Designing a minibinder for a CDGSH iron-binding domain

A loop cysteine, the C in the family name CDGSH, is the signature residue of this binding site. The target is a bacterial iron-binding zinc finger CDGSH type domain-containing protein, and the binder is a helical protein of 93 residues.

Target sequence: MDKTVVKCFKNGPYEIQGEVEITDANGKKVSKDGTGTYHLCRCGGSSKKPFCDGTHSRIQFKSE

Starting binder: MRELIERIYDLILENVYSSRRFTILMAILDALIYAEKGDEDNREEAREFAATALKYDSEKARRALEIVEMVERGASREEIARRAEELAREVAQ

Backbone model:
Amino acid sequence: MDKTVVKCFKNGPYEIQGEVEITDANGKKVSKDGTGTYHLCRCGGSSKKPFCDGTHSRIQFKSE
Amino acid sequence: MRELIERIYDLILENVYSSRRFTILMAILDALIYAEKGDEDNREEAREFAATALKYDSEKARRALEIVEMVERGASREEIARRAEELAREVAQ
């Protein structure tokens, strides 16, 4: 019933508030069940894509 | 303090799949960068990550918030670094 929320951090990652399955381009699951909250790279610099690894803070990434 | 920031970043790389560890470590990282550069965006983000962390580990989330508060009130960099390093070690265990 309730929609899954994706919060865009100011100058940071996308935060998915809720359980989702995330796959790579070949359809292989890369998410872990039961995580509950996911943080995905927005700045393009993560070494653990699709997941945020904190690079946005290090490079002072700016975006609304 | 820059060496500590780099160590926290390395810990984050190892913990991206754990919401508990990731959010606490990110709050610490953002608090330290805020202490170094004074960017209000890092302060705000640190508080957001700590708020998410409350769902997973309220004791450590509150300690992360304390570090942000120490930076906001101008506590010494040495004390901030000590508290941040201690918390990061405990989170990573």

All structures and binding outcomes here are computer predictions, not measurements. Each candidate is made from the current lead, initially the starting binder, and compared with it. Mutations always refer to the binder.

1. Problem: E6 in helix 1 forms a salt bridge with target R58, while E45 in helix 3 touches target F9 and hydrogen-bonds to H56 and S57. What do E6D and E45L do together? Solution: Computed binding holds steady, and the lead stays. D6 has no lasting contact, and L45 rests against target F9, N11 and H56. Nonpolar contact may offset the lost polar bonds.

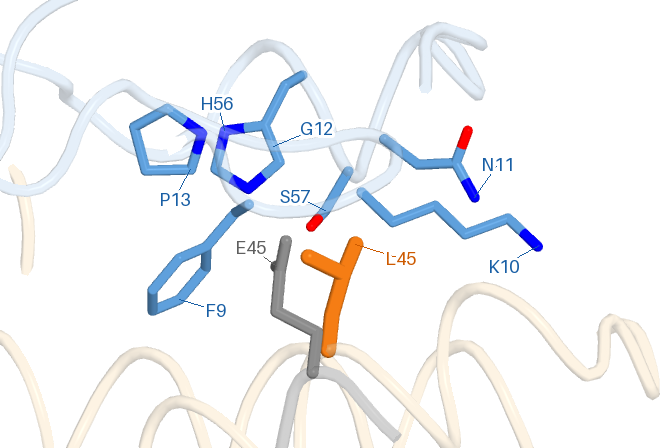
E45L near target F9, H56 and S57, with the old side chain gray, the new one orange and target residues blue. In every panel, a dashed line is a polar contact in that particular model; the text counts only contacts that most of the models share.

2. Problem: S19 in helix 2 hydrogen-bonds to the target backbone at T35 and T37, and N42 in helix 3 to target Q60. What follows from S19L with N42Y? Solution: Neither is kept, as computed binding is about the same. L19 touches target T37, and Y42 bonds to the backbone of target S57, plausibly an even trade.

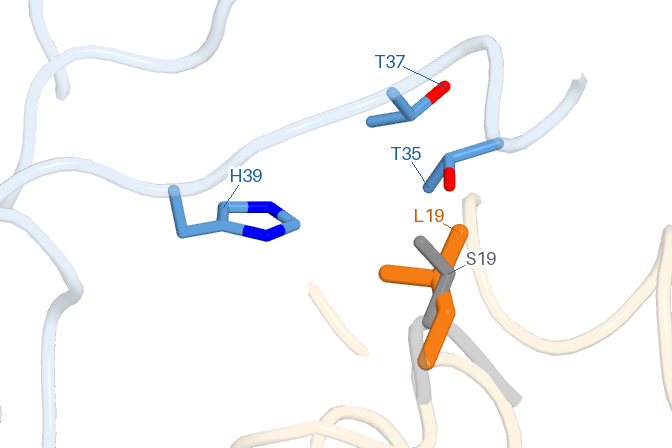
S19L beside target T35, T37 and H39.

3. Problem: L13 in helix 1 lies against target K48 and D53, and K55 in helix 3 hydrogen-bonds to target T37. How does L13A with K55R fare? Solution: Computed binding goes up sharply, making this the current lead. A13 touches only target K48, and R55 grazes T37. Less bulk near target D53 may ease the fit, but this candidate cannot separate the two mutations.

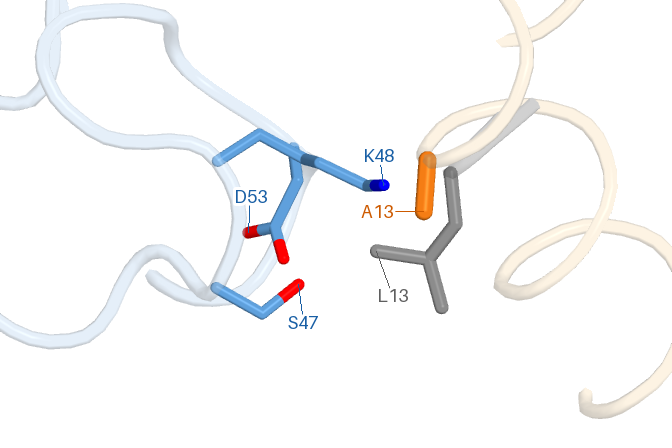
L13A beside target S47, K48 and D53.

4. Problem: Binder E45 still contacts target F9, H56 and S57. What does E45L do alone? Solution: Computed binding hardly moves, and E45 stays. The leucine touches target N11, suggesting that the glutamate's hydrogen bonds are dispensable here.

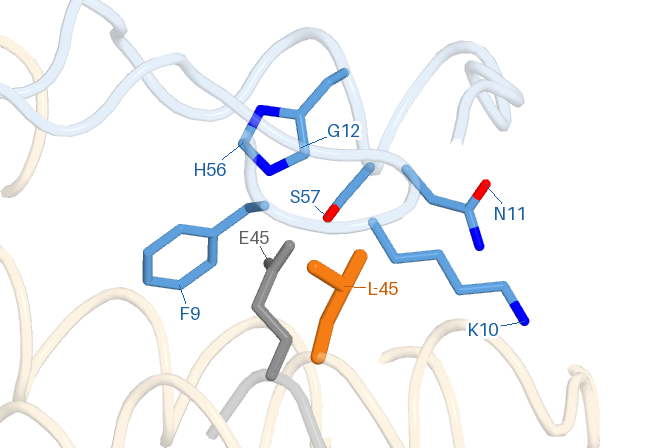
E45L near target F9, N11, H56 and S57.

5. Problem: F49 in helix 3 nestles against target F9, P13 and H39. What happens with F49T? Solution: Computed binding goes down, so F49 remains. Threonine makes no steady contact, and the binder shifts on the target. It is probably too short to reach this patch of rings.

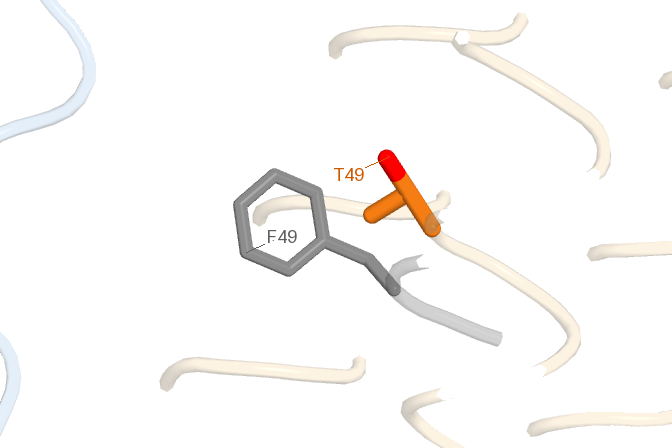
F49T, with the old binder laid onto the new pose and no target residue close enough to draw.

6. Problem: V16, in the loop after helix 1, touches target K48, F51 and D53. What is the effect of V16E? Solution: The candidate is dropped because computed binding goes down. E16 only brushes target K48. A carboxylate likely sits poorly between the target's nonpolar F51 and acidic D53.

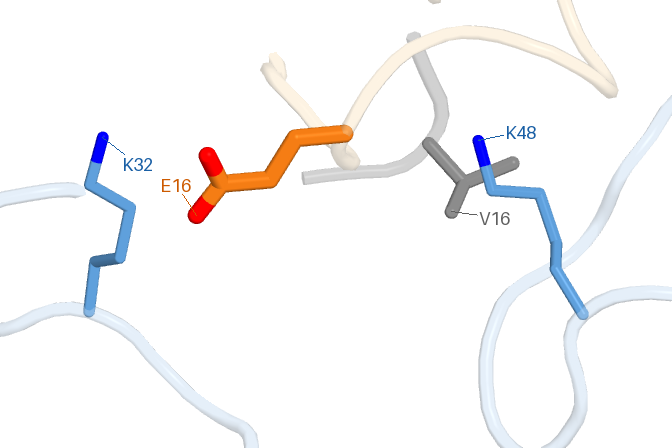
V16E near target K32 and K48, with the old binder laid onto the new pose.

7. Problem: I12 in helix 1 meets target D53, and V16 meets target K48, F51 and D53. What comes of I12F with V16I? Solution: Computed binding goes down steeply, and the lead stands. F12 still meets target D53, while I16 retains only F51. Added bulk may crowd this target loop, though either mutation could be responsible.

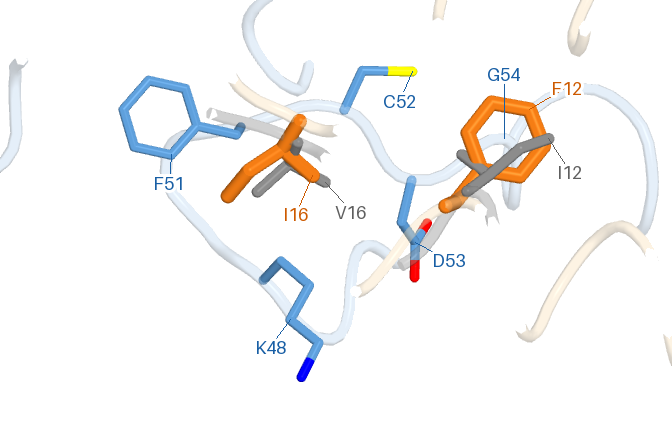
I12F and V16I beside target K48, F51 and D53.

8. Problem: Y9 in helix 1 leans on target G54 and R58 and hydrogen-bonds to the R58 backbone. How does Y9Q compare? Solution: Computed binding goes up, and Q9 joins the current lead. It hydrogen-bonds to target T55, R58 and the D53 backbone. A flexible amide, both donor and acceptor, seems to suit this polar patch better than a ring.

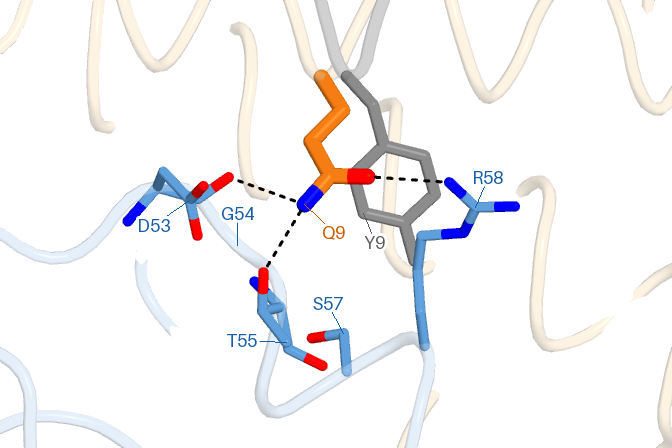
Y9Q near target D53, G54, T55 and R58.

9. Problem: Binder I12 rests against target D53. What does I12V change? Solution: Computed binding stays level, and I12 is retained. Valine makes the same contact, so the extra carbon appears unimportant.

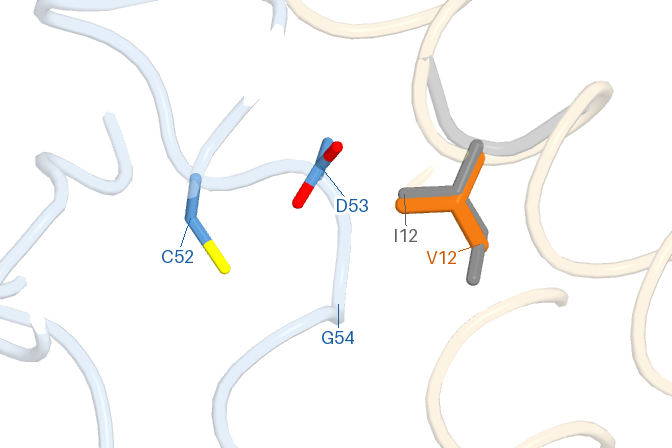
I12V beside target C52, D53 and G54.

10. Problem: F22 in helix 2 sits against target H39 and C52. Where does F22I take the design? Solution: Down goes computed binding, and F22 stays. Isoleucine reaches target H39 but not C52, which binder M26 now touches. The broad ring probably covers this surface better than a branched chain.

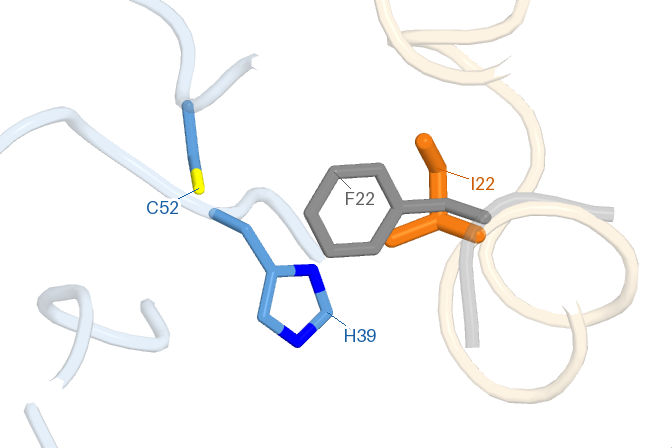
F22I beside target H39 and C52.

11. Problem: Binder loop residue Y17 touches target S31, K32, Y38 and F51 and hydrogen-bonds to the V30 backbone. What about Y17Q? Solution: With computed binding little changed, Y17 remains. Glutamine loses target Y38 but adds hydrogen bonds to K32 and T35, which may compensate.

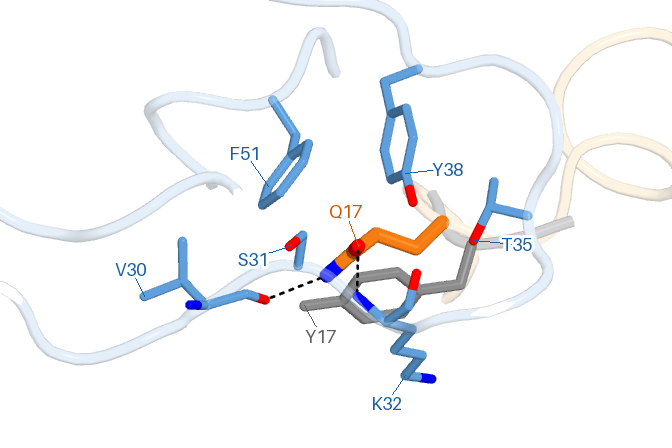
Y17Q among target V30, K32, Y38 and F51.

12. Problem: R55 in helix 3 only skims target Q17. Does R55Q matter? Solution: Computed binding is much the same, and the lead keeps R55. Glutamine has no steady contact, suggesting that the interface does not depend on arginine here.

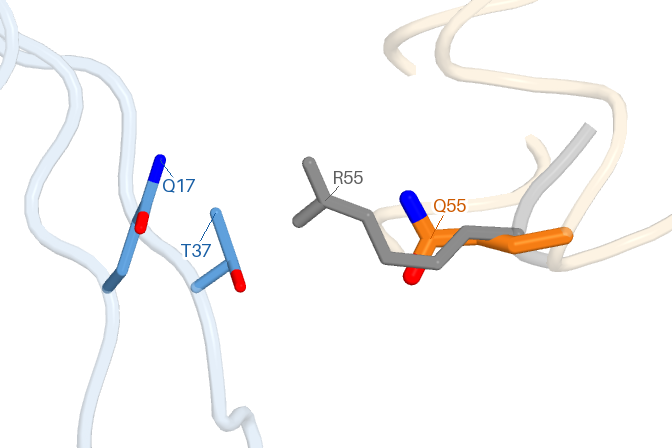
R55Q near target Q17 and T37.

13. Problem: D30 in helix 2 hydrogen-bonds to target S57. What results from D30Q? Solution: Computed binding goes down by a wide margin, so D30 stays. Glutamine still bonds to target S57, so that contact does not explain the result. Charge or length may matter, and binder Q9 also loses its bond to the target D53 backbone.

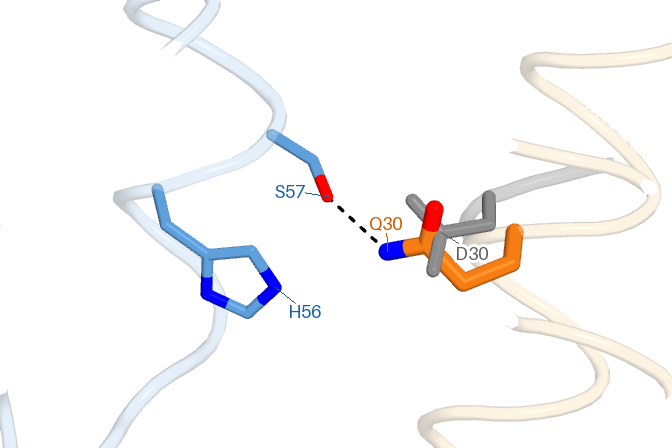
D30Q beside target H56 and S57.

14. Problem: D39, in the loop before helix 3, hydrogen-bonds to target Q60 and forms a salt bridge with K62. How does D39H do? Solution: There is no real change in computed binding, and D39 is kept. Histidine simply rests against target Q60. The salt bridge may be worth little, as is common for those exposed to water.

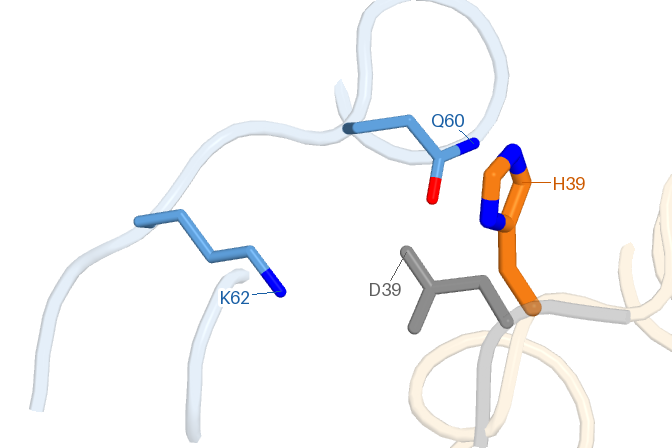
D39H near target Q60 and K62.

15. Problem: I33 in helix 2 contacts target S57 and R58. What does I33M bring? Solution: Computed binding is about even, leaving the lead in place. Methionine keeps the contact with target R58, so either nonpolar side chain seems adequate.

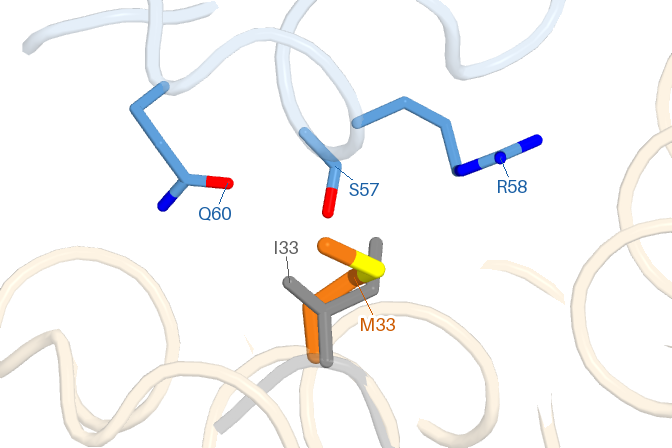
I33M near target S57, R58 and Q60.

16. Problem: Binder D39 pairs with target Q60 and K62, and binder E45 with target H56 and S57. What happens with D39G plus E45N? Solution: Computed binding goes down heavily, and neither is kept. G39 has no steady contact, while N45 turns to target F9 and the K10 backbone. Both positions tolerate another replacement, so glycine's flexibility, asparagine's short reach or the combined loss may be the cause.

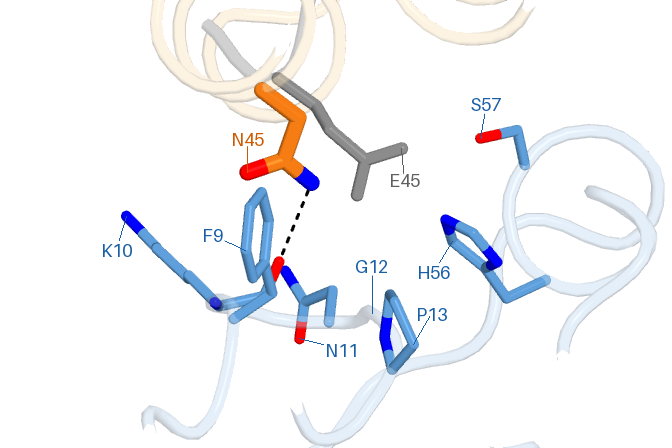
E45N near target F9, K10, H56 and S57.

17. Problem: S19 in helix 2 hydrogen-bonds to the backbone of target T37. What does S19A do? Solution: Computed binding goes up, and this candidate becomes the current lead. Alanine fits against target T37. Its small size and preference for helices may both help, since the larger leucine, tried alongside N42Y, brings no gain.

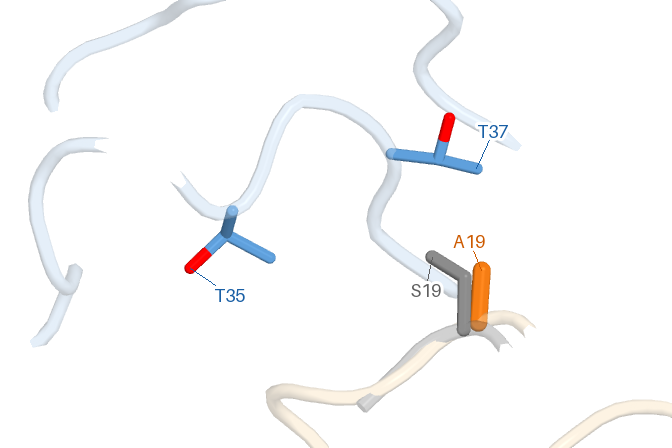
S19A beside target T35 and T37.

The best design is candidate 17, which carries Y9Q, L13A, S19A and K55R. Its computed binding is far above that of the starting binder, and its interface is predicted with confidence.

Final binder: MRELIERIQDLIAENVYSARRFTILMAILDALIYAEKGDEDNREEAREFAATALRYDSEKARRALEIVEMVERGASREEIARRAEELAREVAQ

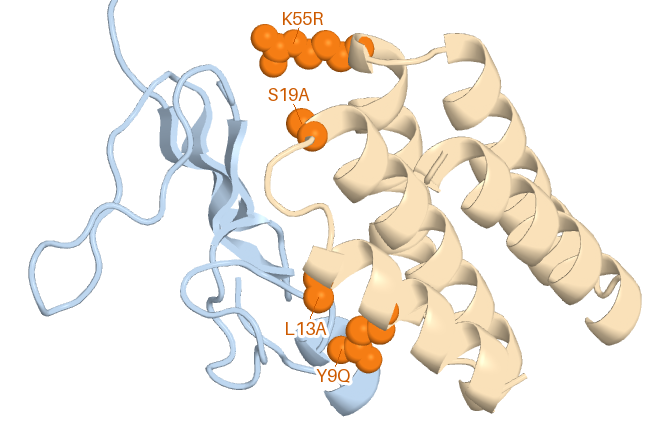
The final complex, with the target pale blue, the binder pale orange and side chains that differ from the start as orange spheres.

The predictions favor a binder with aromatic rings at positions 22 and 49, the first against target H39 and C52 and the second against target F9 and P13. Along the target stretch from D53 to R58, they favor particular polar side chains: glutamine at binder position 9 and aspartate at 30. Elsewhere they lean toward compact nonpolar residues, with alanine at 19, valine at 16 and isoleucine or valine at 12. Alanine at 13 fits that pattern, although it arrives only together with K55R.

Binder positions 17, 33, 39, 45 and 55 each accept a single replacement with little change in computed binding. The changes to avoid, by these predictions, are removing the ring at 22 or 49, placing an acid at 16, swapping D30 for glutamine, enlarging 12 and 16 together, and combining glycine at 39 with asparagine at 45.